Side-chain swaps in a minibinder against a MarR family regulator

The target was a MarR family transcriptional regulator from Flavobacteriia, possibly represented here by a single domain.

Target sequence: MHHSMNDVIGKIFFDLSKEYVAQVTDRLQHLDIERHYYALYLLDRAESTLTQSELSELLEVDKVAVVRLVDYLTEAGYVKRKVDDHDRRKQHVILQPKAEEVLPEIREAFSKANENLLEVLNEKDKKDFLRIAARIRDFYEENPLHRIKVNMNYKRVKV

Starting binder, a three-helix design of 63 residues: SVRDDFEELLEEAKDEDSFSALSKLEAIIKKYQEGKSKEEKEKVEDIGYGYFLQLLEVFRKRQ

The two are predicted to dock like this:
Amino acid sequence: MHHSMNDVIGKIFFDLSKEYVAQVTDRLQHLDIERHYYALYLLDRAESTLTQSELSELLEVDKVAVVRLVDYLTEAGYVKRKVDDHDRRKQHVILQPKAEEVLPEIREAFSKANENLLEVLNEKDKKDFLRIAARIRDFYEENPLHRIKVNMNYKRVKV
Amino acid sequence: SVRDDFEELLEEAKDEDSFSALSKLEAIIKKYQEGKSKEEKEKVEDIGYGYFLQLLEVFRKRQ
Repeated sequence: MHHSMNDVIGKIFFDLSKEYVAQVTDRLQHLDIERHYYALYLLDRAESTLTQSELSELLEVDKVAVVRLVDYLTEAGYVKRKVDDHDRRKQHVILQPKAEEVLPEIREAFSKANENLLEVLNEKDKKDFLRIAARIRDFYEENPLHRIKVNMNYKRVKV
Repeated sequence: SVRDDFEELLEEAKDEDSFSALSKLEAIIKKYQEGKSKEEKEKVEDIGYGYFLQLLEVFRKRQ
């Protein structure tokens, strides 16, 4: 990797994003799920079954989009919908045996991509990278209005 | 064309999760780089970067 003092941070994010998704998808391209690997990954990692609404929130897509995604996965045999026992307006997305067959590969693909992306770094640098990156991300998650005004000399807004 | 594929991706990304959309961006870049010279690959990268920035804006605007 070539570094320059004039490298644009956005280009660095672009390059790293391409590498990360390629490492996941290259391992999973034999699966016929139209790149819905992350949706299945989230359904698998949840401590309890997710509703369509909860899945929509996690994927950051609107309700129509999540209905289309769940429709596809249902027709392909990976999930089914189940009406909530206590609220008939809620529908849970239930992993099916076909999903259970491929989920170990999906879990490994994400695990390996996470491992491999930073493999060039020694353990100290890995920890520093993750700590520094998380601090930046956490700042903007805690201060969403601030990210609009951070480069305009505005004072921090008090709660 | 490469730009046509990216424009279609931007429209689709309004309704897609970020991982899926980024995966498609990478696939378009790979598709148009296959078998190309180093100079041609760099041009595809430059175009892809411009669309990556537009894609990030799509993610930010959807709620």

The starting site included a helical stretch of the target bearing nonpolar F13, F14, V21 and V24 among charged K11, D15, K18 and D26. It also took in target R35, Y38, F110 and the region around L59 and E60. All structures and binding effects were predictions from computer-built interfaces, and none was measured. Each round applied its swaps to the baseline, the best design up to that point.

Adding L25R/G48A to the starting binder was predicted to weaken binding. In helix 2, binder R25 kept the leucine's contact with target F14 and added a hydrogen bond to target S17, while binder A48 in helix 3 met F14 more fully than glycine had. These gains did not explain the result, though a charge beside the aromatic ring may have been costly. Neither swap was kept.

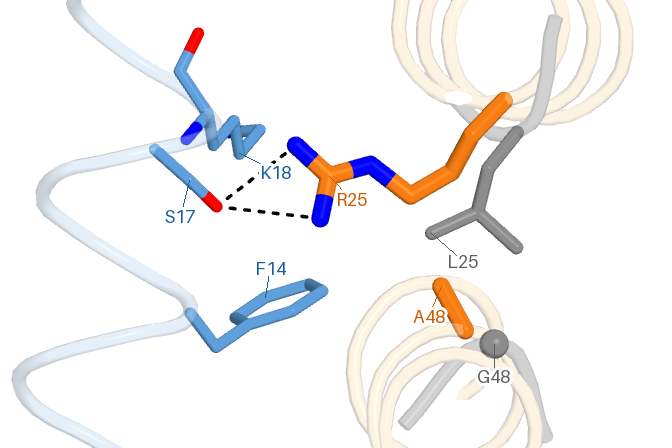
L25R/G48A near target F14, S17 and K18, with old side chains in gray, new ones in orange and target residues in blue. Each close-up shows one of several predicted models, with close polar atoms joined by dashes; the text follows the consensus of the predictions, so the two can differ.

The computed effect of R3Y/G50Q was favorable for binding. Neither original residue had held a steady target contact. From helix 1, binder Y3 lay against target R156 and V157 and hydrogen-bonded to the V157 backbone, while binder Q50 in helix 3 reached target Y154. Binder E7 also gained a salt bridge to target R156, and binder V2 and V44 met target V159. The pair probably helped by engaging the target's C-terminal tail, and this design became the baseline.

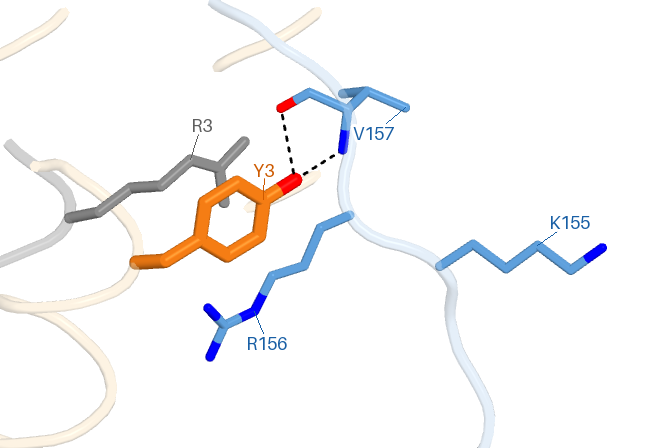
R3Y beside target K155, R156 and V157.

E26S/K43R/R60A seemed, in the model, to diminish affinity greatly. Binder E26 in helix 2 had rested against target K18, V21 and A22, which the short serine scarcely reached. In helix 3, binder R43 remained peripheral, and R60A removed both packing and a like-charge approach to target R147. Lost packing may have outweighed any electrostatic relief, and the baseline stood.

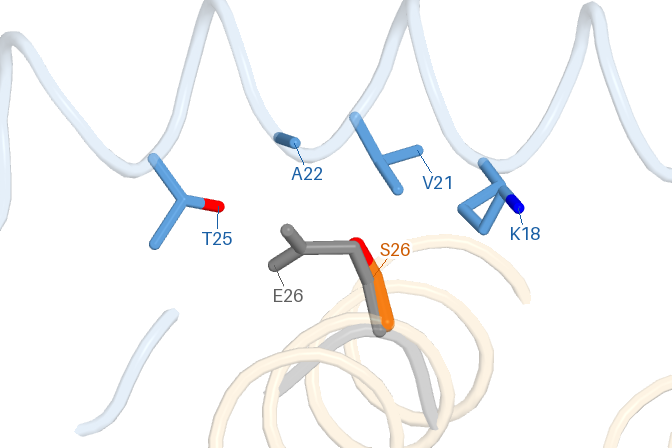
E26S with target K18, V21, A22 and T25.

Once Y49W/Q63H was made, the modelled interaction was undermined. In helix 3, binder W49 still covered target G10, K11 and F14 but lacked the tyrosine's hydrogen bond to the K11 backbone, and binder F52 lost target F13. At the binder's C terminus, H63 gave up a faint contact with target E60. The larger ring may have disturbed neighboring packing, and the pair was dropped.

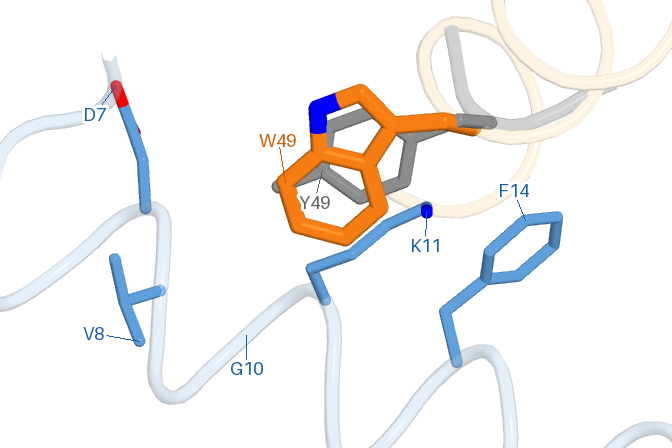
Y49W among target D7, V8, G10, K11 and F14.

For E45Q/Y49T/F52Y, the prediction was binding far weaker than the baseline's. These helix 3 swaps removed the charge that paired with target K18, shortened the side chain covering target G10, K11 and F14, and added a hydroxyl to the ring against target F13 and F14. The variant could not be placed reliably, so its contacts were unknown, and it was discarded.

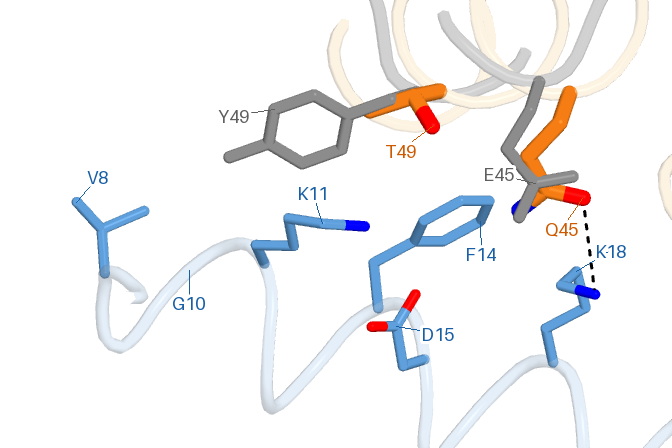
E45Q/Y49T with target G10, K11, F14, D15 and K18.

Introducing D17R/S20Y/Q50S was expected to make binding much weaker. Binder loop residue D17 had contacted target L59, binder S20 in helix 2 had grazed target E34 and R35, and binder Q50 had met target Y154. No dependable complex emerged. Charge reversal, added bulk and shorter reach were all possible causes, and none of the swaps was retained.

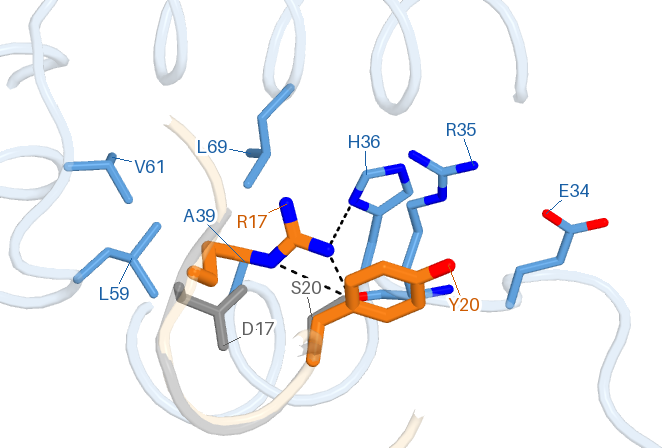
D17R/S20Y near target E34, R35, L59 and V61.

The predicted effect of F19M/K43D was unfavorable for binding. Binder F19 in helix 2 had occupied a largely nonpolar pocket formed by target V21, V24, T25, Y38 and F110. Methionine picked up target Y20 but lost V24 and T25, suggesting that a flexible chain filled the space less well than a ring. Binder D43, like the lysine, only brushed the target's tail. The baseline was unchanged.

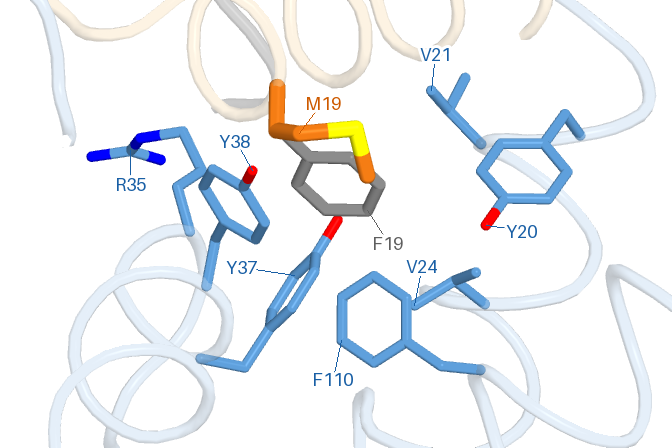
F19M among target Y20, V21, V24, Y38 and F110.

G48I/Q54I/R62I appeared to lower computed affinity sharply. In the baseline's helix 3, G48 lay near target F14, Q54 rested on target M152, and R62 hydrogen-bonded to the backbone of target E60. An isoleucine side chain cannot make that bond, and one replacing glycine may have caused crowding. With no credible bound arrangement, the causes remained uncertain, and the set was rejected.

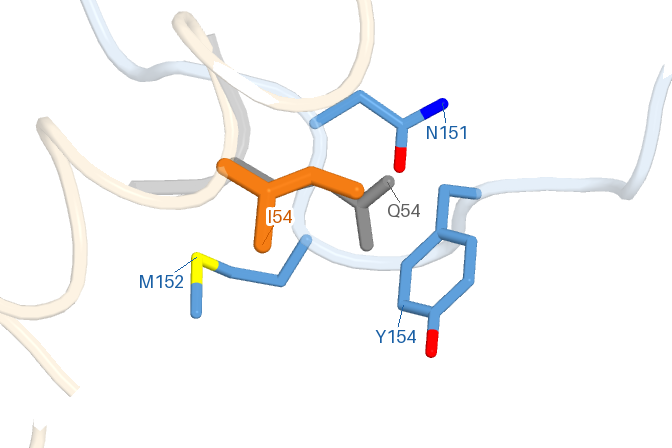
Q54I beside target N151, M152 and Y154.

With F19I/K43H/R62K in place, the predicted interaction weakened. Of the pocket residues, binder I19 retained only target Y38, consistent with a branched side chain too short to replace the ring. Binder H43 had no stable target contact, and binder K62 lost the arginine's bond to the target E60 backbone. Some packing on the target's tail also disappeared. These swaps were not carried forward.

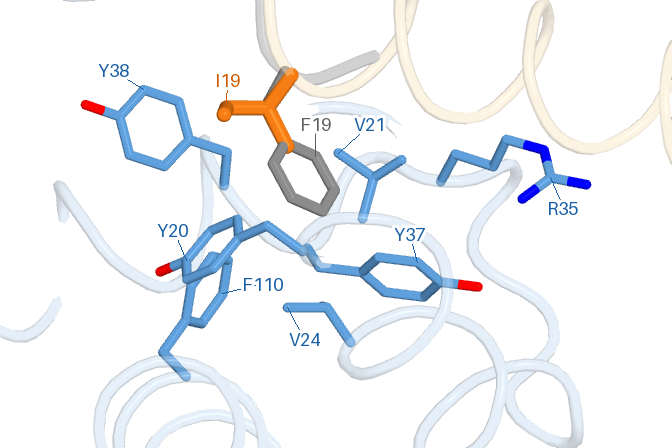
F19I with target V21, V24, Y37, Y38 and F110.

Y3K/Y49F/F52W was predicted to weaken binding relative to the baseline. Binder K3 lost the tyrosine's hold on target R156 and V157, and the salt bridge from binder E7 went too. Binder F49 and W52 kept their predecessors' packing partners, although F49 had no hydroxyl to bond to the target K11 backbone. Either loss could have contributed, and the baseline stayed.

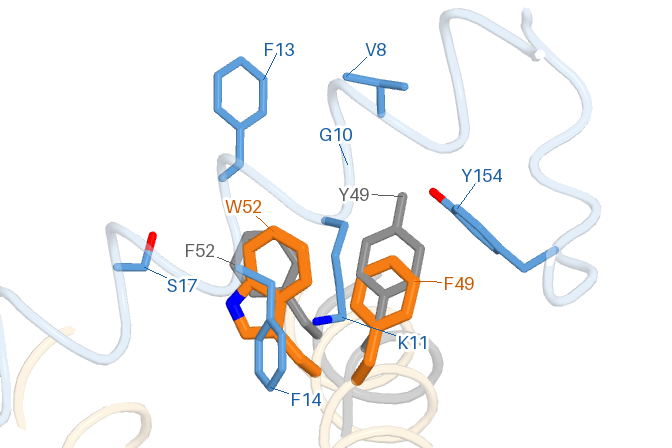
Y49F/F52W near target G10, K11, F13 and F14.

Adding D15G/E45D/K61N was expected to make binding tighter. Binder D15 in helix 1 had formed a salt bridge with target R68 but sat near the like-charged target D62, and glycine removed both interactions. Binder D45 kept the bridge to target K18, remained near target D15 and lost packing on target F14. Binder position 61 had no steady contact before or after. Relief of repulsion may have helped, though the contacts offered no clear explanation. All three swaps entered the baseline.

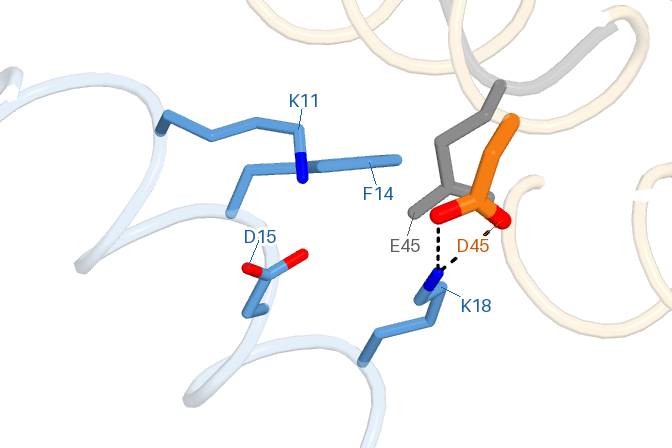
E45D with target K11, F14, D15 and K18.

The modelled effect of K30R/E40I was favorable for binding. In helix 2, binder R30 preserved the salt bridge to target D26. In helix 3, binder I40 settled against target V159, where glutamate had made no lasting contact, and binder Q50 gained a hydrogen bond to target Y154. A better nonpolar match to the tail was a plausible reason, and both swaps were carried forward.

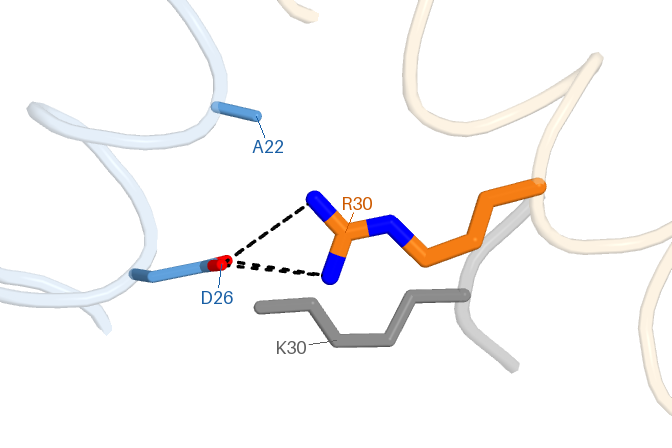
K30R beside target A22 and D26.

Y3I/S23E/D45W seemed to reduce predicted affinity severely. The swaps removed the tyrosine that held target R156 and V157, put a charge into helix 2 near target V21 and T25, and replaced an aspartate that by then bridged target K11 and K18. Any of these could have mattered, but the model found no trustworthy placement. The variant was set aside.

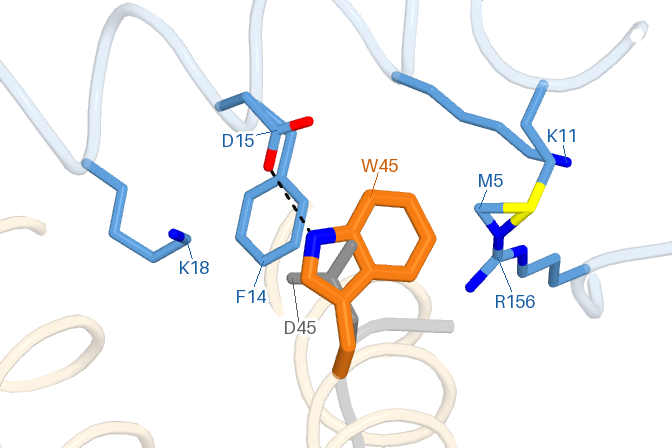
D45W near target K11, F14, D15 and K18.

Once K24N/F52I/E57Y was made, the computed interaction was badly undermined. Binder K24 in helix 2 had leaned on target R35, and binder F52 on target F13 and F14, while binder E57 in helix 3 had only skimmed the target's tail. Loss of aromatic packing was one possible cause, but the new contacts could not be assigned with confidence. The baseline held.

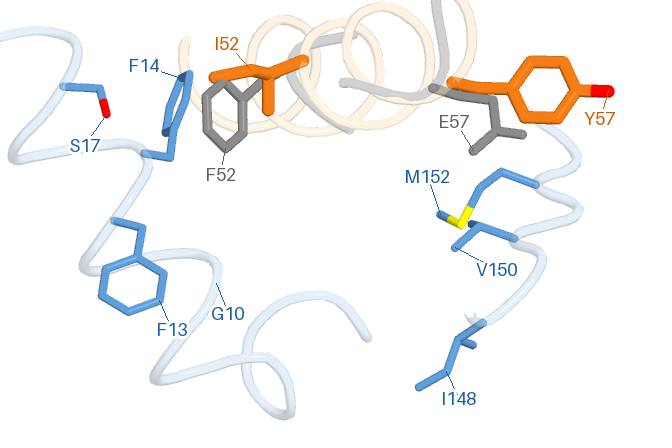
F52I/E57Y with target F13, F14, I148, V150 and M152.

For F19Y/F52W, predicted binding fell far below the baseline. Binder Y19 stayed in the pocket, exchanging target T25 for Y37, and binder W52 still met target F13 and F14. Binder K24 and L25, however, lost their respective contacts with target R35 and F14. Burying a hydroxyl, accommodating a larger ring, or both may have shifted helix 2. Neither swap was adopted.

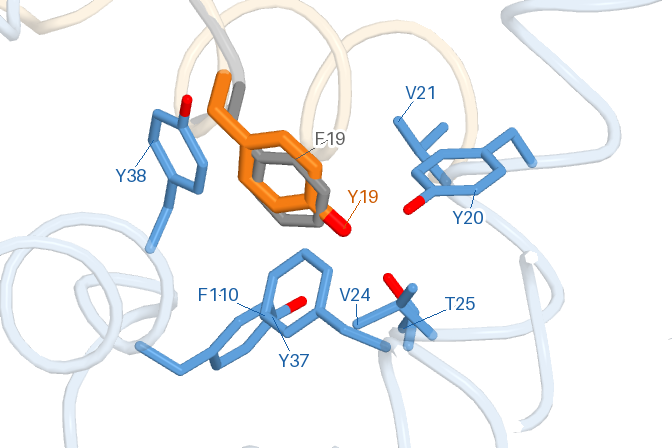
F19Y among target V21, V24, T25, Y37, Y38 and F110.

Introducing E7D/Y49S was predicted to make binding weaker. Binder D7 maintained the salt bridge to target R156, but binder S49 reached only target F14, giving up G10 and K11. Binder D45 also lost its bridge to target K11, and binder I40 its contact with target V159. Serine probably covered this helical surface too sparsely, and the pair was dropped.

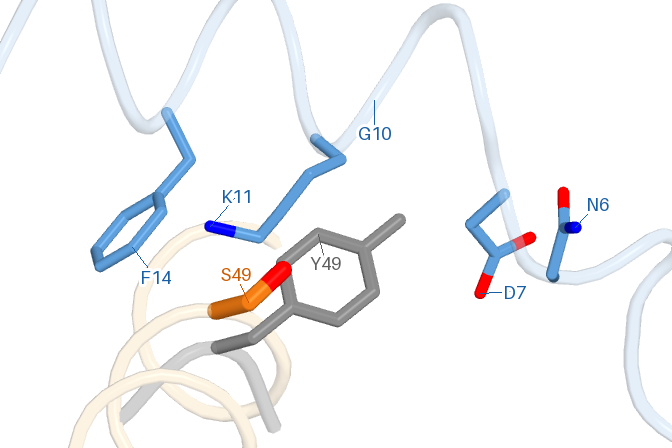
Y49S near target N6, D7, G10, K11 and F14.

The computed effect of R30H/Y49T was strongly unfavorable for binding. Histidine, shorter than arginine and mostly uncharged, lost the salt bridge to target D26. Binder T49 contacted target K11 and F14 but no longer G10, and binder Q50 lost its hydrogen bond to target Y154. Weakening two helices' contacts together may have accounted for the large drop. The baseline was retained.

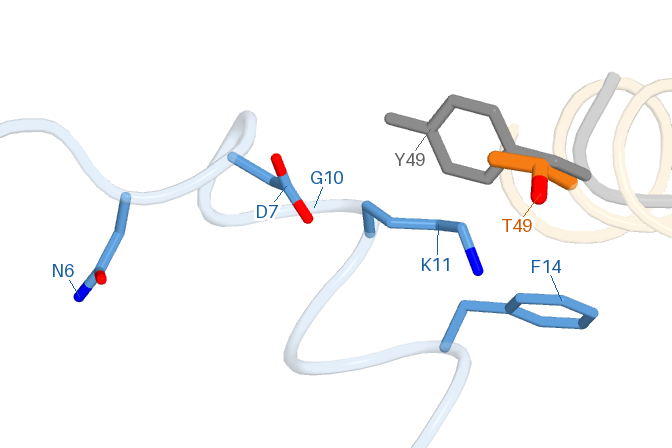
Y49T near target N6, D7, G10, K11 and F14.

L25W/Q50D appeared to diminish modelled affinity greatly. Binder W25 kept target F14 and added K18, whereas binder D50 lost both the packing and the hydrogen bond with target Y154. The bridge from binder D45 to target K11 also disappeared. Aspartate was probably too short to hold the tail, though tryptophan's bulk could have contributed. Both swaps were rejected.

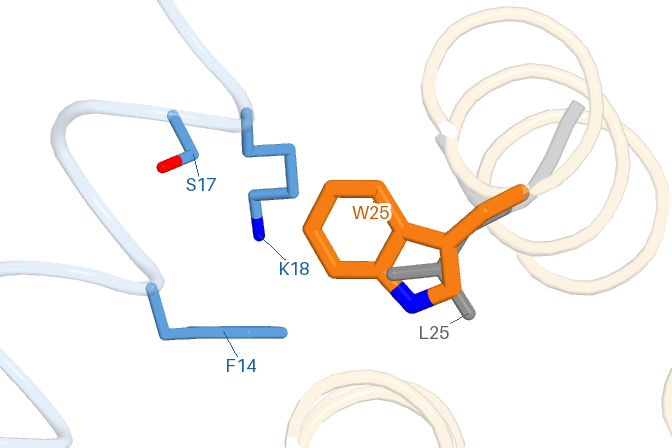
L25W beside target F14, S17 and K18.

With Y3L/L53W in place, the predicted interaction was much weaker. Binder L3 let go of target R156 and V157, and binder V2 and E7 lost their tail contacts as well. In helix 3, binder W53 met target G10, whereas leucine had lightly touched target V150. That contact apparently did not offset the release of helix 1, and the variant was not kept.

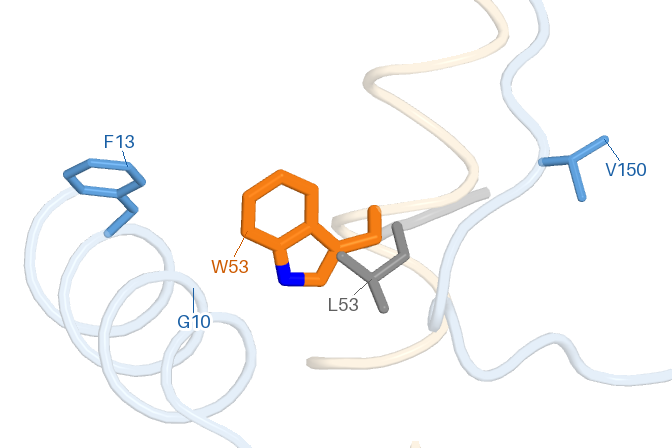
L53W with target G10, F13 and V150.

The best design overall combined R3Y/G50Q, D15G/E45D/K61N and K30R/E40I. It was predicted to bind far better than the starting design, with a confidently modelled interface.

Final sequence: SVYDDFEELLEEAKGEDSFSALSKLEAIIRKYQEGKSKEIKEKVDDIGYQYFLQLLEVFRNRQ

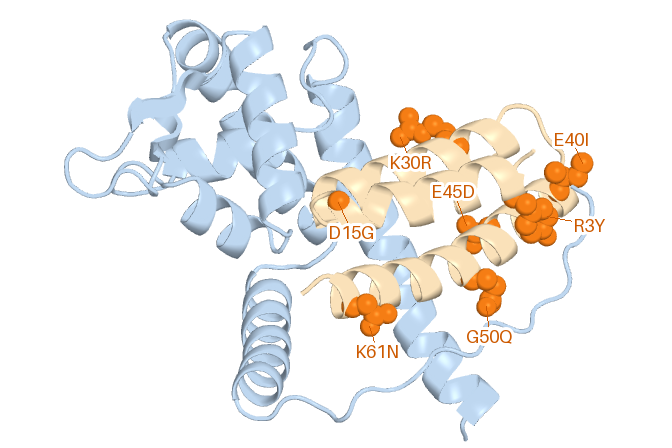
The final complex, with the target in pale blue, the binder in pale orange and side chains that differ from the start as orange spheres.

The predictions favored a binder that combined nonpolar packing on the target's helices with a hold on its C-terminal tail, although every swap came in a group and individual roles remained inferences. At the helical site, they favored binder F19 in the pocket around target V21, Y38 and F110, binder Y49 across target G10, K11 and F14, and binder L25 and F52 around target F14. Along the tail, they favored binder Y3 and an acidic residue 7 at target R156, a long neutral hydrogen-bonding side chain such as binder Q50 at target Y154, and aliphatic binder V2, I40 and V44 around target V159. The preferred charges were complementary, with binder R30 facing target D26 and binder D45 facing target K11 and K18. The changes to avoid, by these predictions, were replacing binder Y3, F19, Y49 or F52 (the last three even with other aromatics), shortening binder E26 or Q50, enlarging binder L25 or G48, and removing the charge at binder position 30 or 45.